The surface this binder covers is built mainly from two helices of the target, with a few strand residues beside them. Much of it is nonpolar: alanines, valines, a proline, a tryptophan and several phenylalanines. Charged side chains sit among them, both acidic and basic, so a good partner needs greasy contacts in some places and well-matched charges in others.

The target is a monooxygenase from Hyphomicrobiales, and the sequence used here may be just one domain of it. The binder is a 69-residue minibinder: three helices and a short tail. Structures and outcomes alike are computed; no measurement has confirmed them.

Target sequence: MIAEMVMFQLPAGMSRDDVLAAAYDTVPGWQANGDLLRKHYLLDEDNRTYGFYLWRSREAAERAHGSEFRQRVRERFGCEPSISYYDALLVLDNLNGEVSEDLGGPVSAP

Starting binder: NDEDERERRRRRIIAELRRLLRLLRRLRKLERMGNPEARALYREVMREMRELFRRAGDDPEVAYYFFIF

Predicted complex (target, then binder):
């Protein structure tokens, strides 16, 4: 399981509600990606947006966030996105009482 | 010509995705208000949107609207 952090700077004029609305517009697209296991949409005090992704593979992450994505961020927001990759070792989910080394898990037989 | 037809088909797919996105926004509001049918309708709309995303492929306008964040 691969973690990816994607960060880029948003304009100071985009409010938290504006950013949340824009994030919601991307949800259907990411829901359609079968290689994406989890995504957290984050915003800091300086209007940097972060996408924290858990992927089935690094190849899936790199397909989503290649040179064309970097160009779109430059065109829309005038900045270069920062992208980092991590070996995602473990997910602790206290709300559901779950501890998982791989959210995708093995393929279940019917 | 063939390029004009491909561009018209592309524009129709994008228009339909945007229409379905507006519908999903309304379904989210209805679900928050406790409408029991909204979740099932959301899943049906998502199935249609998945097929449209498949047909659109790596279209730059689709990526701009649905995958920038």
């Amino acid at each position: 399981m691969i973690a990816e952090m994607v960060m880029f700077q948003l304009p100071a004029g985009m409010s938290r509600d504006d950013v949340l609305a824009a994030a919601y517009d991307t949800v259907p697209g990411w829901q359609a990606n079968g290689d994406l296991l989890r995504k957290h949409y984050l915003l800091d005090e300086d209007n940097r947006t972060y996408g924290f992704y858990l992927w089935r593979s690094r190849e899936a992450a790199e397909r989503a966030h290649g040179s064309e994505f970097r160009q779109r961020v430059r065109e829309r927001f005038g900045c270069e996105p920062s992208i980092s990759y991590y070996d995602a070792l473990l997910v602790l989910d206290n709300l559901n009482g779950e501890v998982s080394e791989d959210l995708g898990g093995p393929v279940s037989a019917p | 010509n063939d390029e004009d037809e491909r561009e018209r088909r592309r524009r129709r797919i994008i228009a339909e995705l945007r229409r379905l996105l507006r519908l999903l926004r309304r379904l989210r509001k209805l679900e928050r208000m406790g409408n029991p049918e909204a979740r099932a309708l959301y899943r049906e709309v998502m199935r249609e949107m998945r097929e449209l995303f498949r047909r659109a492929g790596d279209d730059p306008e689709v990526a701009y609207y649905f995958f920038i964040f």

In the starting model, the binder's first helix places Leu21 and Arg25 at the target's Asp25, with Arg25 forming a salt bridge. Leu24 rests on the target's Pro28, and Arg28 on its Tyr24. The second helix brings Met46, Met49 and Phe53 to Pro28, while Tyr42 hydrogen-bonds to Gln31 and Arg50 leans on Ala32. The third helix sits near the target's Arg72 and Arg76. The tail, residues 67 to 69, reaches Trp30, Val73 and a pocket of mostly nonpolar residues. This design is the first running best.

In the presence of Arg10Ala and Phe67Asn, binding to the target appears diminished, by prediction, and the running best stays. Arg10, in the first helix, has no steady contact with the target. Phe67, in the tail, lies against the target's Gly29 and Trp30. Asparagine is smaller and polar, and it gives up the aromatic ring. The variant's modelled placement is too uncertain to show new contacts, so they cannot say which change matters.

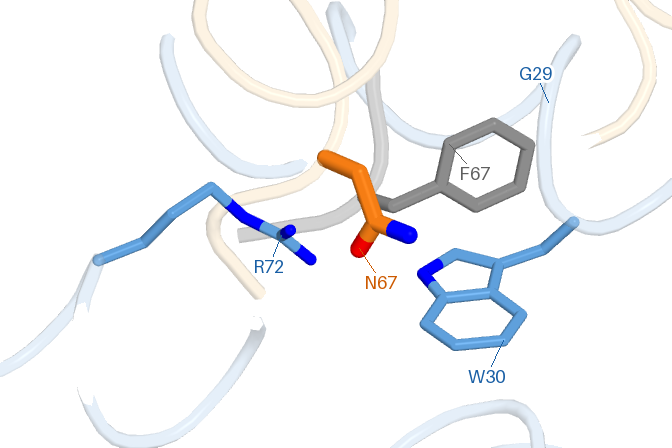
Phe67Asn near the target's Gly29, Trp30 and Arg72, with the old side chain in gray, the new one in orange and the target's residues in blue. In every panel, a dashed line is a polar contact in that particular model; some don't hold up in repeat predictions, and the text doesn't count them.

Computed Tyr42Phe with Ile68Leu vs. the running best: negative for binding. Neither change is kept. Tyr42, in the second helix, hydrogen-bonds to the target's Gln31, and Ile68, in the tail, packs against its Arg72, Val73 and Arg76. Phenylalanine has no hydroxyl, so losing that hydrogen bond may contribute. Leucine is as nonpolar as isoleucine but shaped differently. With no reliable pose for the variant, the two effects stay tangled.

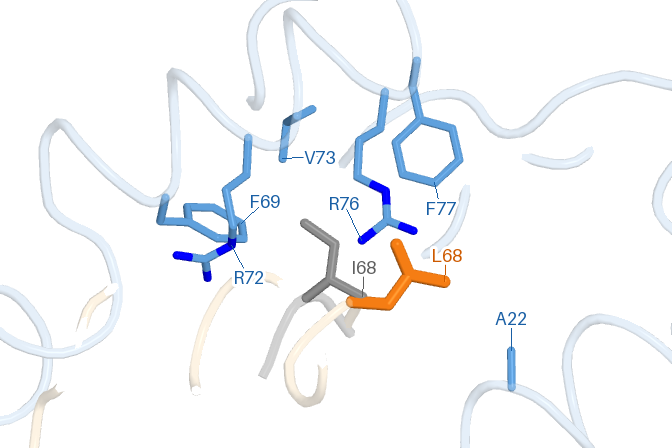
Ile68Leu beside the target's Ala22, Phe69, Arg72, Val73, Arg76 and Phe77.

The Phe66Val variant's grip on the target is predicted to be much looser than before, so Phe66 remains. This residue sits at the end of the third helix and makes only light contact with the target's Asp25, Thr26, Gly29 and Trp30. Valine is smaller and lacks the aromatic ring, which may be the cost. Still, such light contacts do not fully explain so large a loss, and the variant's own pose is not dependable enough to help.

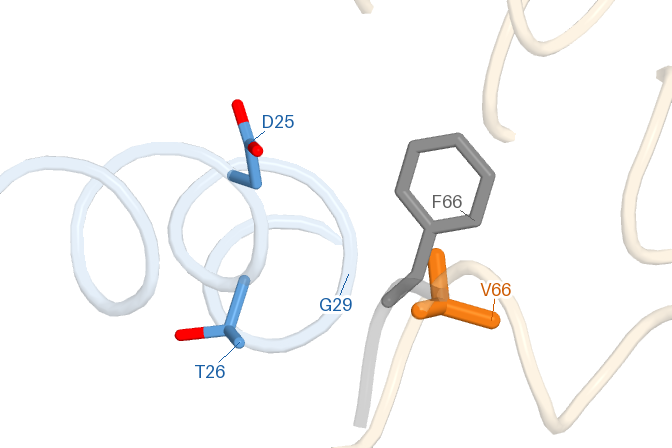
Phe66Val near the target's Asp25, Thr26 and Gly29.

For this binder, Arg26Glu together with Phe67Asn is predicted to hinder binding, and the running best is unchanged. Arg26, in the first helix, has no steady partner on the target, and the change reverses its charge. Phe67 again gives up its ring beside the target's Gly29 and Trp30. The model offers no trustworthy view of the new contacts, so the loss cannot be assigned to either change.

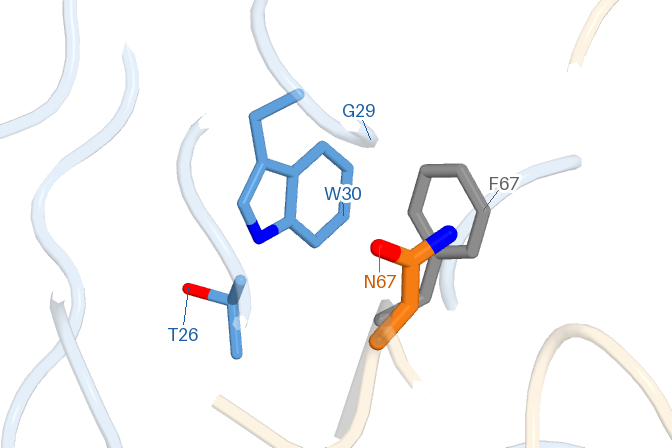
Phe67Asn, here made alongside Arg26Glu, near the target's Thr26, Gly29 and Trp30.

The log line for Arg50Val with Tyr64Ser would read: binder likely tighter than the running best. Both changes are carried forward. In the second helix, Arg50 touched only the target's Ala32; Val50 packs against Pro28, Gln31 and Ala32. In the third helix, Tyr64 gives up its packing and its backbone hydrogen bond at the target's Arg76, and Ser64 only brushes Arg72. Elsewhere, the binder's Pro60 now meets the target's Glu68. A nonpolar valine plausibly suits the proline and alanine better than a charged arginine does, but the pair was not separated.

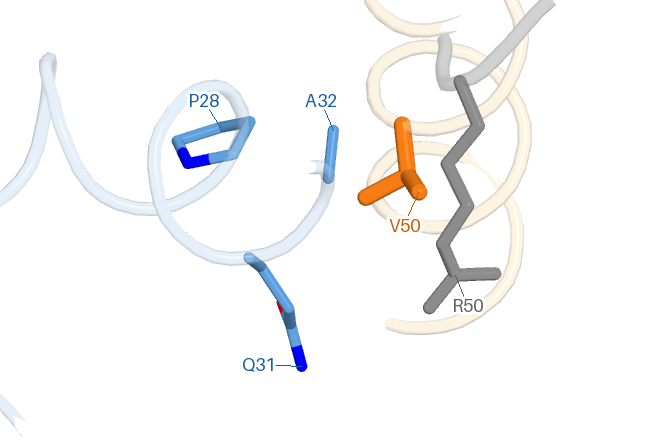
Arg50Val beside the target's Pro28, Gln31 and Ala32.

Summary for Met46Ser and Ala63Ile: a neutral change, by prediction. Neither is kept. Met46, in the second helix, packs on the target's Pro28 and Gln31, while Ser46 only grazes them. In the third helix, Ala63 lightly touches the target's Arg72, and Ile63 shifts that light touch to Ala64. Nearby, the binder's Ser64 gains contact with Glu68 and Tyr65 with Arg72, while Ile68 loses Val73. These gains may offset the smaller side chain at position 46.

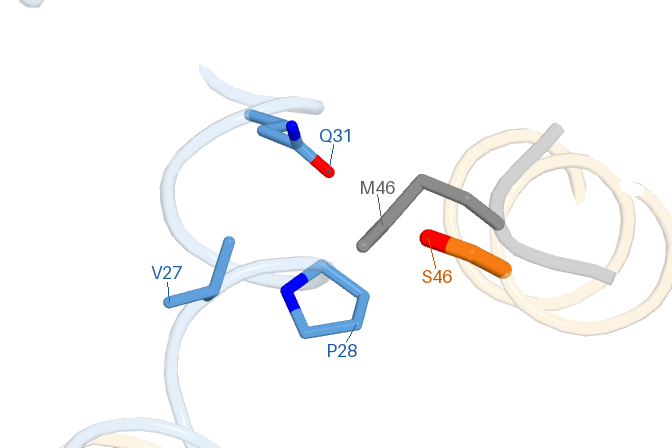
Met46Ser near the target's Val27, Pro28 and Gln31.

In the presence of Phe67Asn as the only change, predicted binding to the target appears strongly enhanced, and Asn67 joins the running best. The asparagine still packs on the target's Gly29 and Trp30. Around it, the binder's Phe53 gains Ala32, Asp58 pairs with the target's Arg63, and Glu61 pairs with Arg72, though Phe69 lets go of Phe8. The two new salt bridges, each joining opposite charges, may account for part of the gain. The same change came out worse in two earlier pairs, but those had other companions and still carried Arg50 and Tyr64. The contacts do not settle which difference matters.

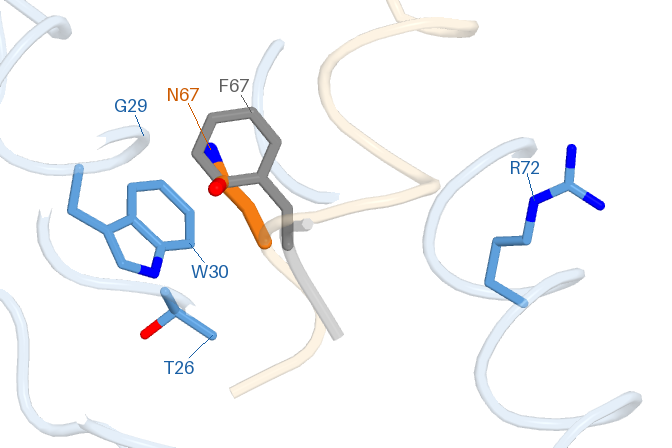
Phe67Asn, made on its own, near the target's Thr26, Gly29, Trp30 and Arg72.

Computed Ser64Tyr vs. the running best: negative for binding, so Ser64 stays. In the third helix, Ser64 packs on the target's Glu68. Tyr64 instead packs on Arg72, and its backbone hydrogen-bonds to Arg76. Those look like gains, and Phe69 also recovers Phe8, but the salt bridges from the binder's Asp58 and Glu61 both vanish. The bulkier tyrosine may be incompatible with that charge pairing. Since this is a single change, the predicted loss belongs to it.

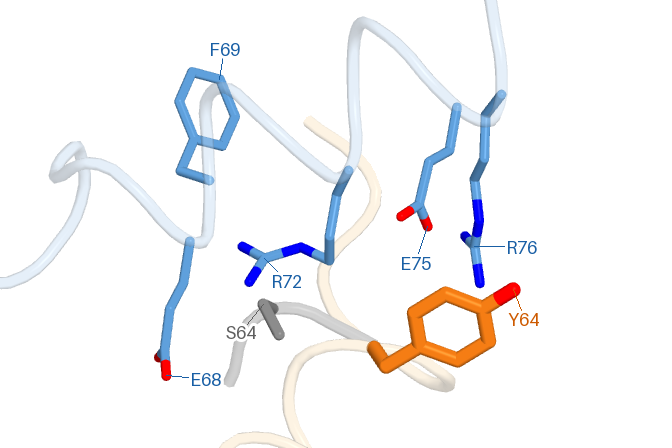
Ser64Tyr near the target's Glu68, Phe69, Arg72, Glu75 and Arg76.

The Gly57Ala and Phe69Leu variant's grip on the target is predicted to be tighter than before, and both changes are carried forward. Position 57, in the loop before the third helix, has no steady target contact either way. At the tail's end, Phe69 packed on the target's Leu10, Ala22, Thr49 and Phe77; Leu69 packs on Phe8, Ala22, Ala23 and Thr49. Its backbone keeps hydrogen bonds to Trp30 and Lys39. The binder's Arg54 also gains a hydrogen bond to the backbone of the target's Ala32, while Asp58 loses Arg63. Leucine is smaller but still nonpolar, which may suit this pocket, though Gly57Ala could share the credit.

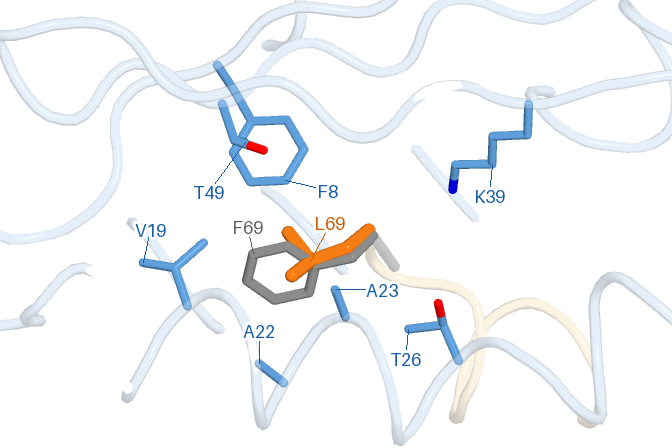
Phe69Leu among the target's Phe8, Val19, Ala22, Ala23, Thr26, Lys39 and Thr49.

For this binder, Phe53Glu with Asn67Thr is predicted to hinder binding badly. The running best stands. In the second helix, Phe53 packs on the target's Pro28, Gly29 and Ala32. Glutamate puts a negative charge where the neighbors are largely nonpolar, a likely source of trouble. Asn67 also loses its amide group to threonine's hydroxyl beside Gly29 and Trp30. No new contact can be read with confidence, so the blame stays shared.

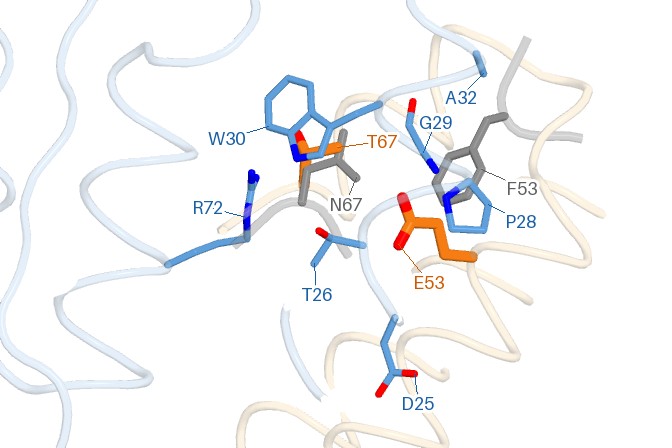
Phe53Glu and Asn67Thr near the target's Asp25, Thr26, Pro28, Gly29, Trp30, Ala32 and Arg72.

Logged for Arg54Lys with Glu61Val: binder likely on par with the running best. Neither change is adopted. In the second helix, Lys54 still packs on the target's Ala32 but loses the hydrogen bond to its backbone. In the third, Glu61 forms a salt bridge with the target's Arg72 while sitting close to Glu68, a like charge. Val61 only skims Glu68. Losing an attraction and a repulsion together may roughly balance, and Ser64 gains a hydrogen bond to Arg72.

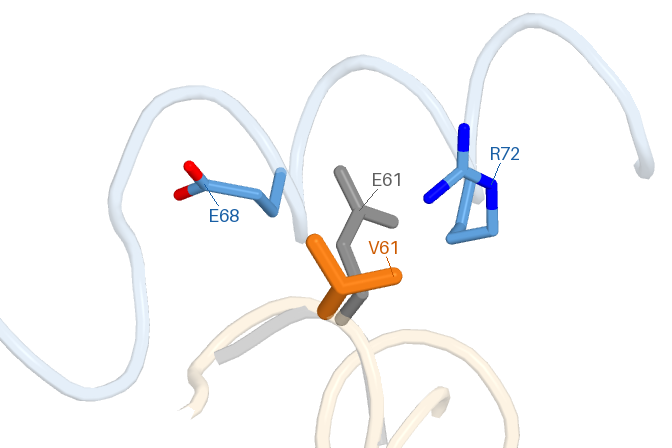
Glu61Val near the target's Glu68 and Arg72.

Summary for Arg39Lys and Met46Ser: a neutral change in the predictions, and not carried forward. Residue 39, in the second helix, has no steady target contact as arginine or lysine. Met46 packs on the target's Pro28, while Ser46 merely grazes Pro28 and Gln31. Asn67 gains a hydrogen bond to the backbone of the target's Gly29, while Arg54 loses its own to Ala32. That exchange may help explain the level result.

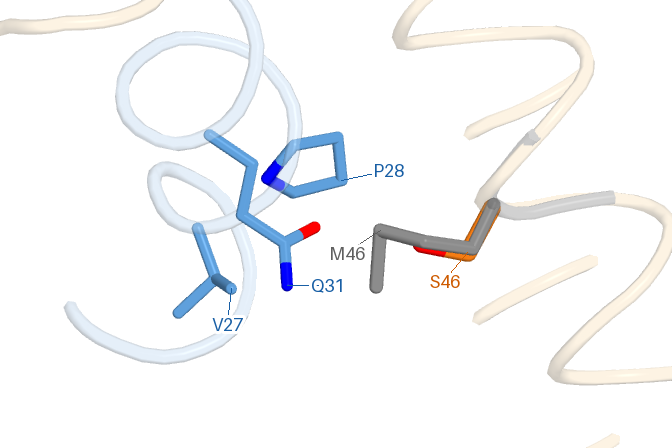
Met46Ser, here made alongside Arg39Lys, near the target's Val27, Pro28 and Gln31.

In the presence of Phe53Ser and Arg54His, predicted binding to the target appears greatly diminished, so both original residues stay. Phe53 packs on the target's Pro28, Gly29 and Ala32; Ser53 touches all three only faintly. His54 keeps the hydrogen bond to the backbone of Ala32 but not the packing. Serine's small, polar side chain offers little nonpolar surface here, a probable part of the loss, although the histidine is not ruled out.

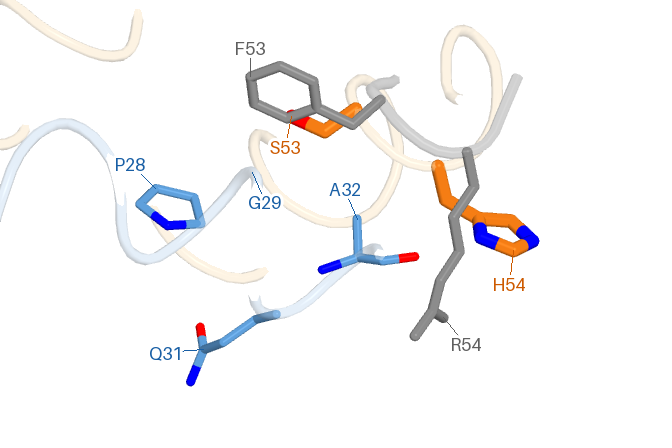
Phe53Ser and Arg54His near the target's Pro28, Gly29, Gln31 and Ala32.

Computed Arg6Lys with Arg54Lys vs. the running best: flat for binding. The running best is kept. Residue 6, in the first helix, has no steady target contact before or after. Lys54 holds its packing on the target's Ala32 but loses the hydrogen bond to that residue's backbone. Both changes preserve positive charge, which may be why so little shifts.

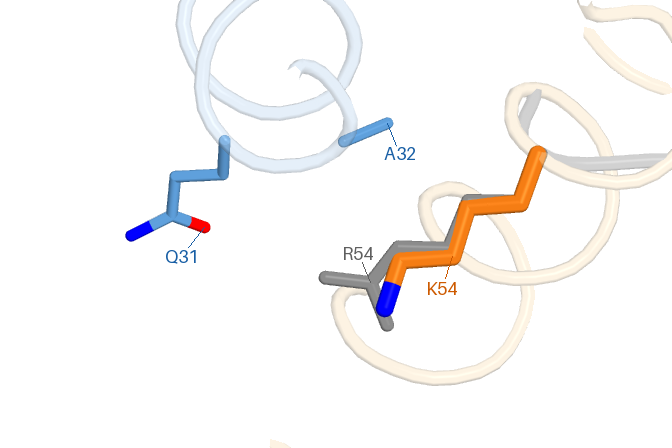
Arg54Lys beside the target's Gln31 and Ala32.

The Arg25Met and Ile68Ala variant's grip on the target is predicted to be far looser than before, and neither change is kept. In the first helix, Arg25 forms a salt bridge with the target's Asp25; uncharged Met25 cannot, and barely meets it. In the tail, Ile68 packs on Arg72, Val73 and Phe77, while the much smaller Ala68 makes only faint contacts. The binder's Arg54 and Glu61 lose partners too. Lost charge pairing and lost nonpolar bulk are both plausible causes, and the pair does not separate them.

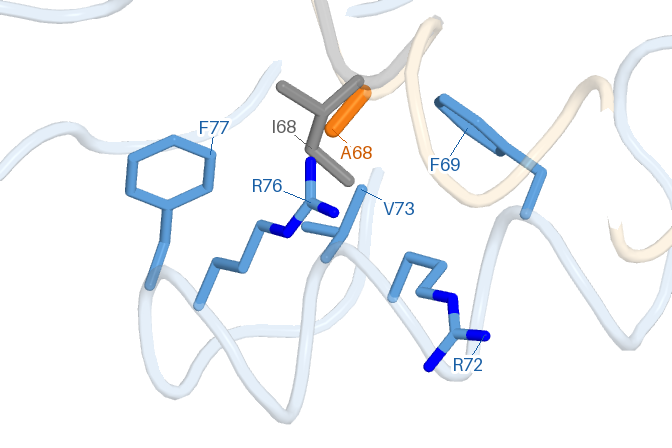
Ile68Ala near the target's Phe69, Arg72, Val73, Arg76 and Phe77.

For this binder, Val50Ile with Phe53Val is predicted to hinder binding strongly, and the running best holds. Ile50 packs on the same target residues as Val50: Pro28, Gln31 and Ala32. Val53 keeps only Ala32, losing Pro28 and Gly29. The binder's Pro60 and Glu61 also lose Glu68, and Glu61 loses its salt bridge with Arg72. Valine is nonpolar but smaller than phenylalanine, so missing bulk at position 53 is a reasonable suspect.

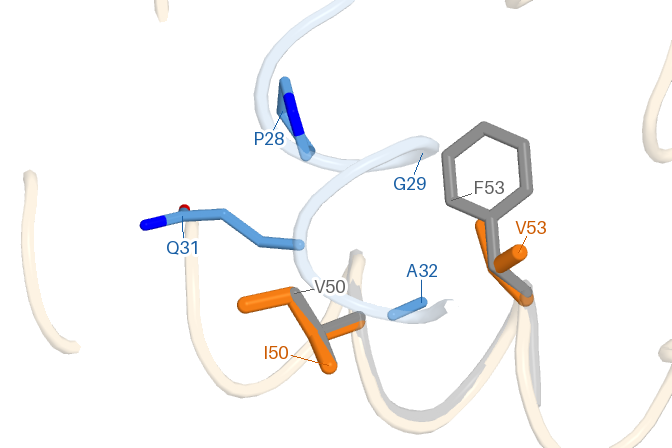
Val50Ile and Phe53Val near the target's Pro28, Gly29, Gln31 and Ala32.

The entry for Phe53Met with Ser64Gln would read: binder likely far looser than the running best. Neither change is kept. Met53 packs only on the target's Gly29. Gln64 gains a hydrogen bond to the backbone of the target's Arg63, and its own backbone bonds to Arg72, yet Pro60 and Glu61 again lose their contacts with the target. Methionine is sizeable and nonpolar but not aromatic, which may matter at position 53; the glutamine could contribute as well.

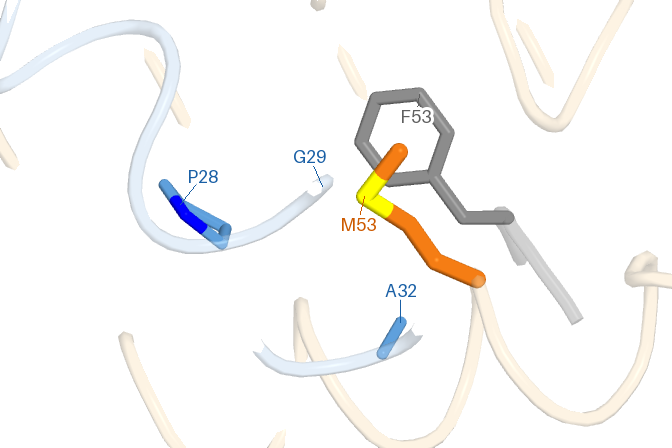
Phe53Met near the target's Pro28, Gly29 and Ala32.

Summary for Met49Ile and Arg54Lys: a setback, by prediction, and the running best is unchanged. In the second helix, Ile49 still packs on the target's Pro28, as Met49 did. Lys54 keeps Ala32 but loses the backbone hydrogen bond, and Ile68 loses Phe77. Arg54Lys was level in two other pairs, which casts some suspicion on Met49Ile, but the listed contacts show no clear reason.

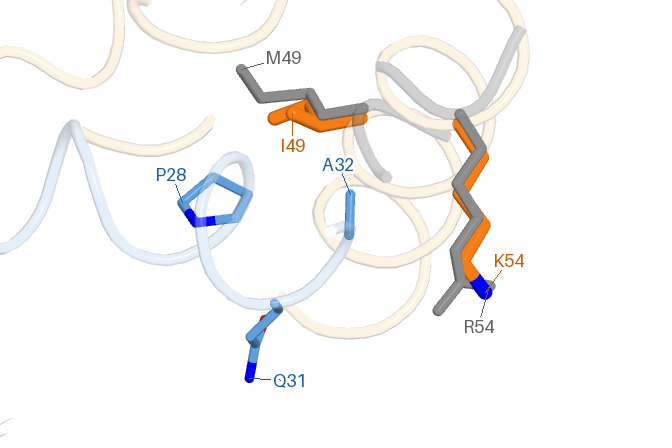
Met49Ile and Arg54Lys near the target's Pro28, Gln31 and Ala32.

The overall best is therefore the variant that brought in Gly57Ala and Phe69Leu, on top of Arg50Val, Tyr64Ser and Phe67Asn. Its predicted binding is far better than the starting design's.

Final binder: NDEDERERRRRRIIAELRRLLRLLRRLRKLERMGNPEARALYREVMREMVELFRRAADDPEVASYFNIL

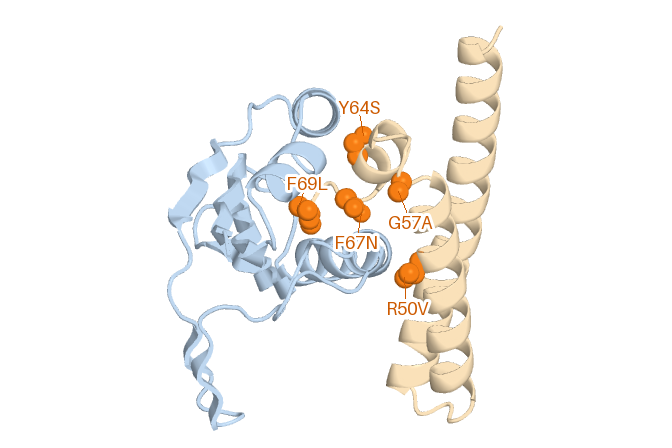
The whole final complex, with the target in pale blue, the binder in pale orange and the side chains that differ from the start shown as orange spheres.

What does this target want from a binder? The predictions favor a large aromatic side chain at position 53, against the target's Pro28, Gly29 and Ala32. Glutamate, serine, valine and methionine all came with large predicted losses there, though always beside a second change. Phe66 also looks worth keeping, since valine alone cost a great deal. At position 50, a nonpolar side chain such as valine appears to suit Pro28 and Ala32.

In the tail, the predictions favor asparagine at 67 in the final setting, isoleucine at 68 and leucine at 69, with some doubt about the last two because their changes were paired. At 64, small serine is preferred over tyrosine. Arg25 is a sensible match for the target's Asp25, and Glu61 can pair with Arg72, though its paired change to valine was level.

Positions 46 and 54 seem more forgiving: serine at 46 and lysine at 54 appeared in level pairs. What the predictions advise against is shrinking or charging position 53, trimming Ile68 to alanine while removing Arg25's charge, and judging a residue such as Asn67 without regard to its surroundings.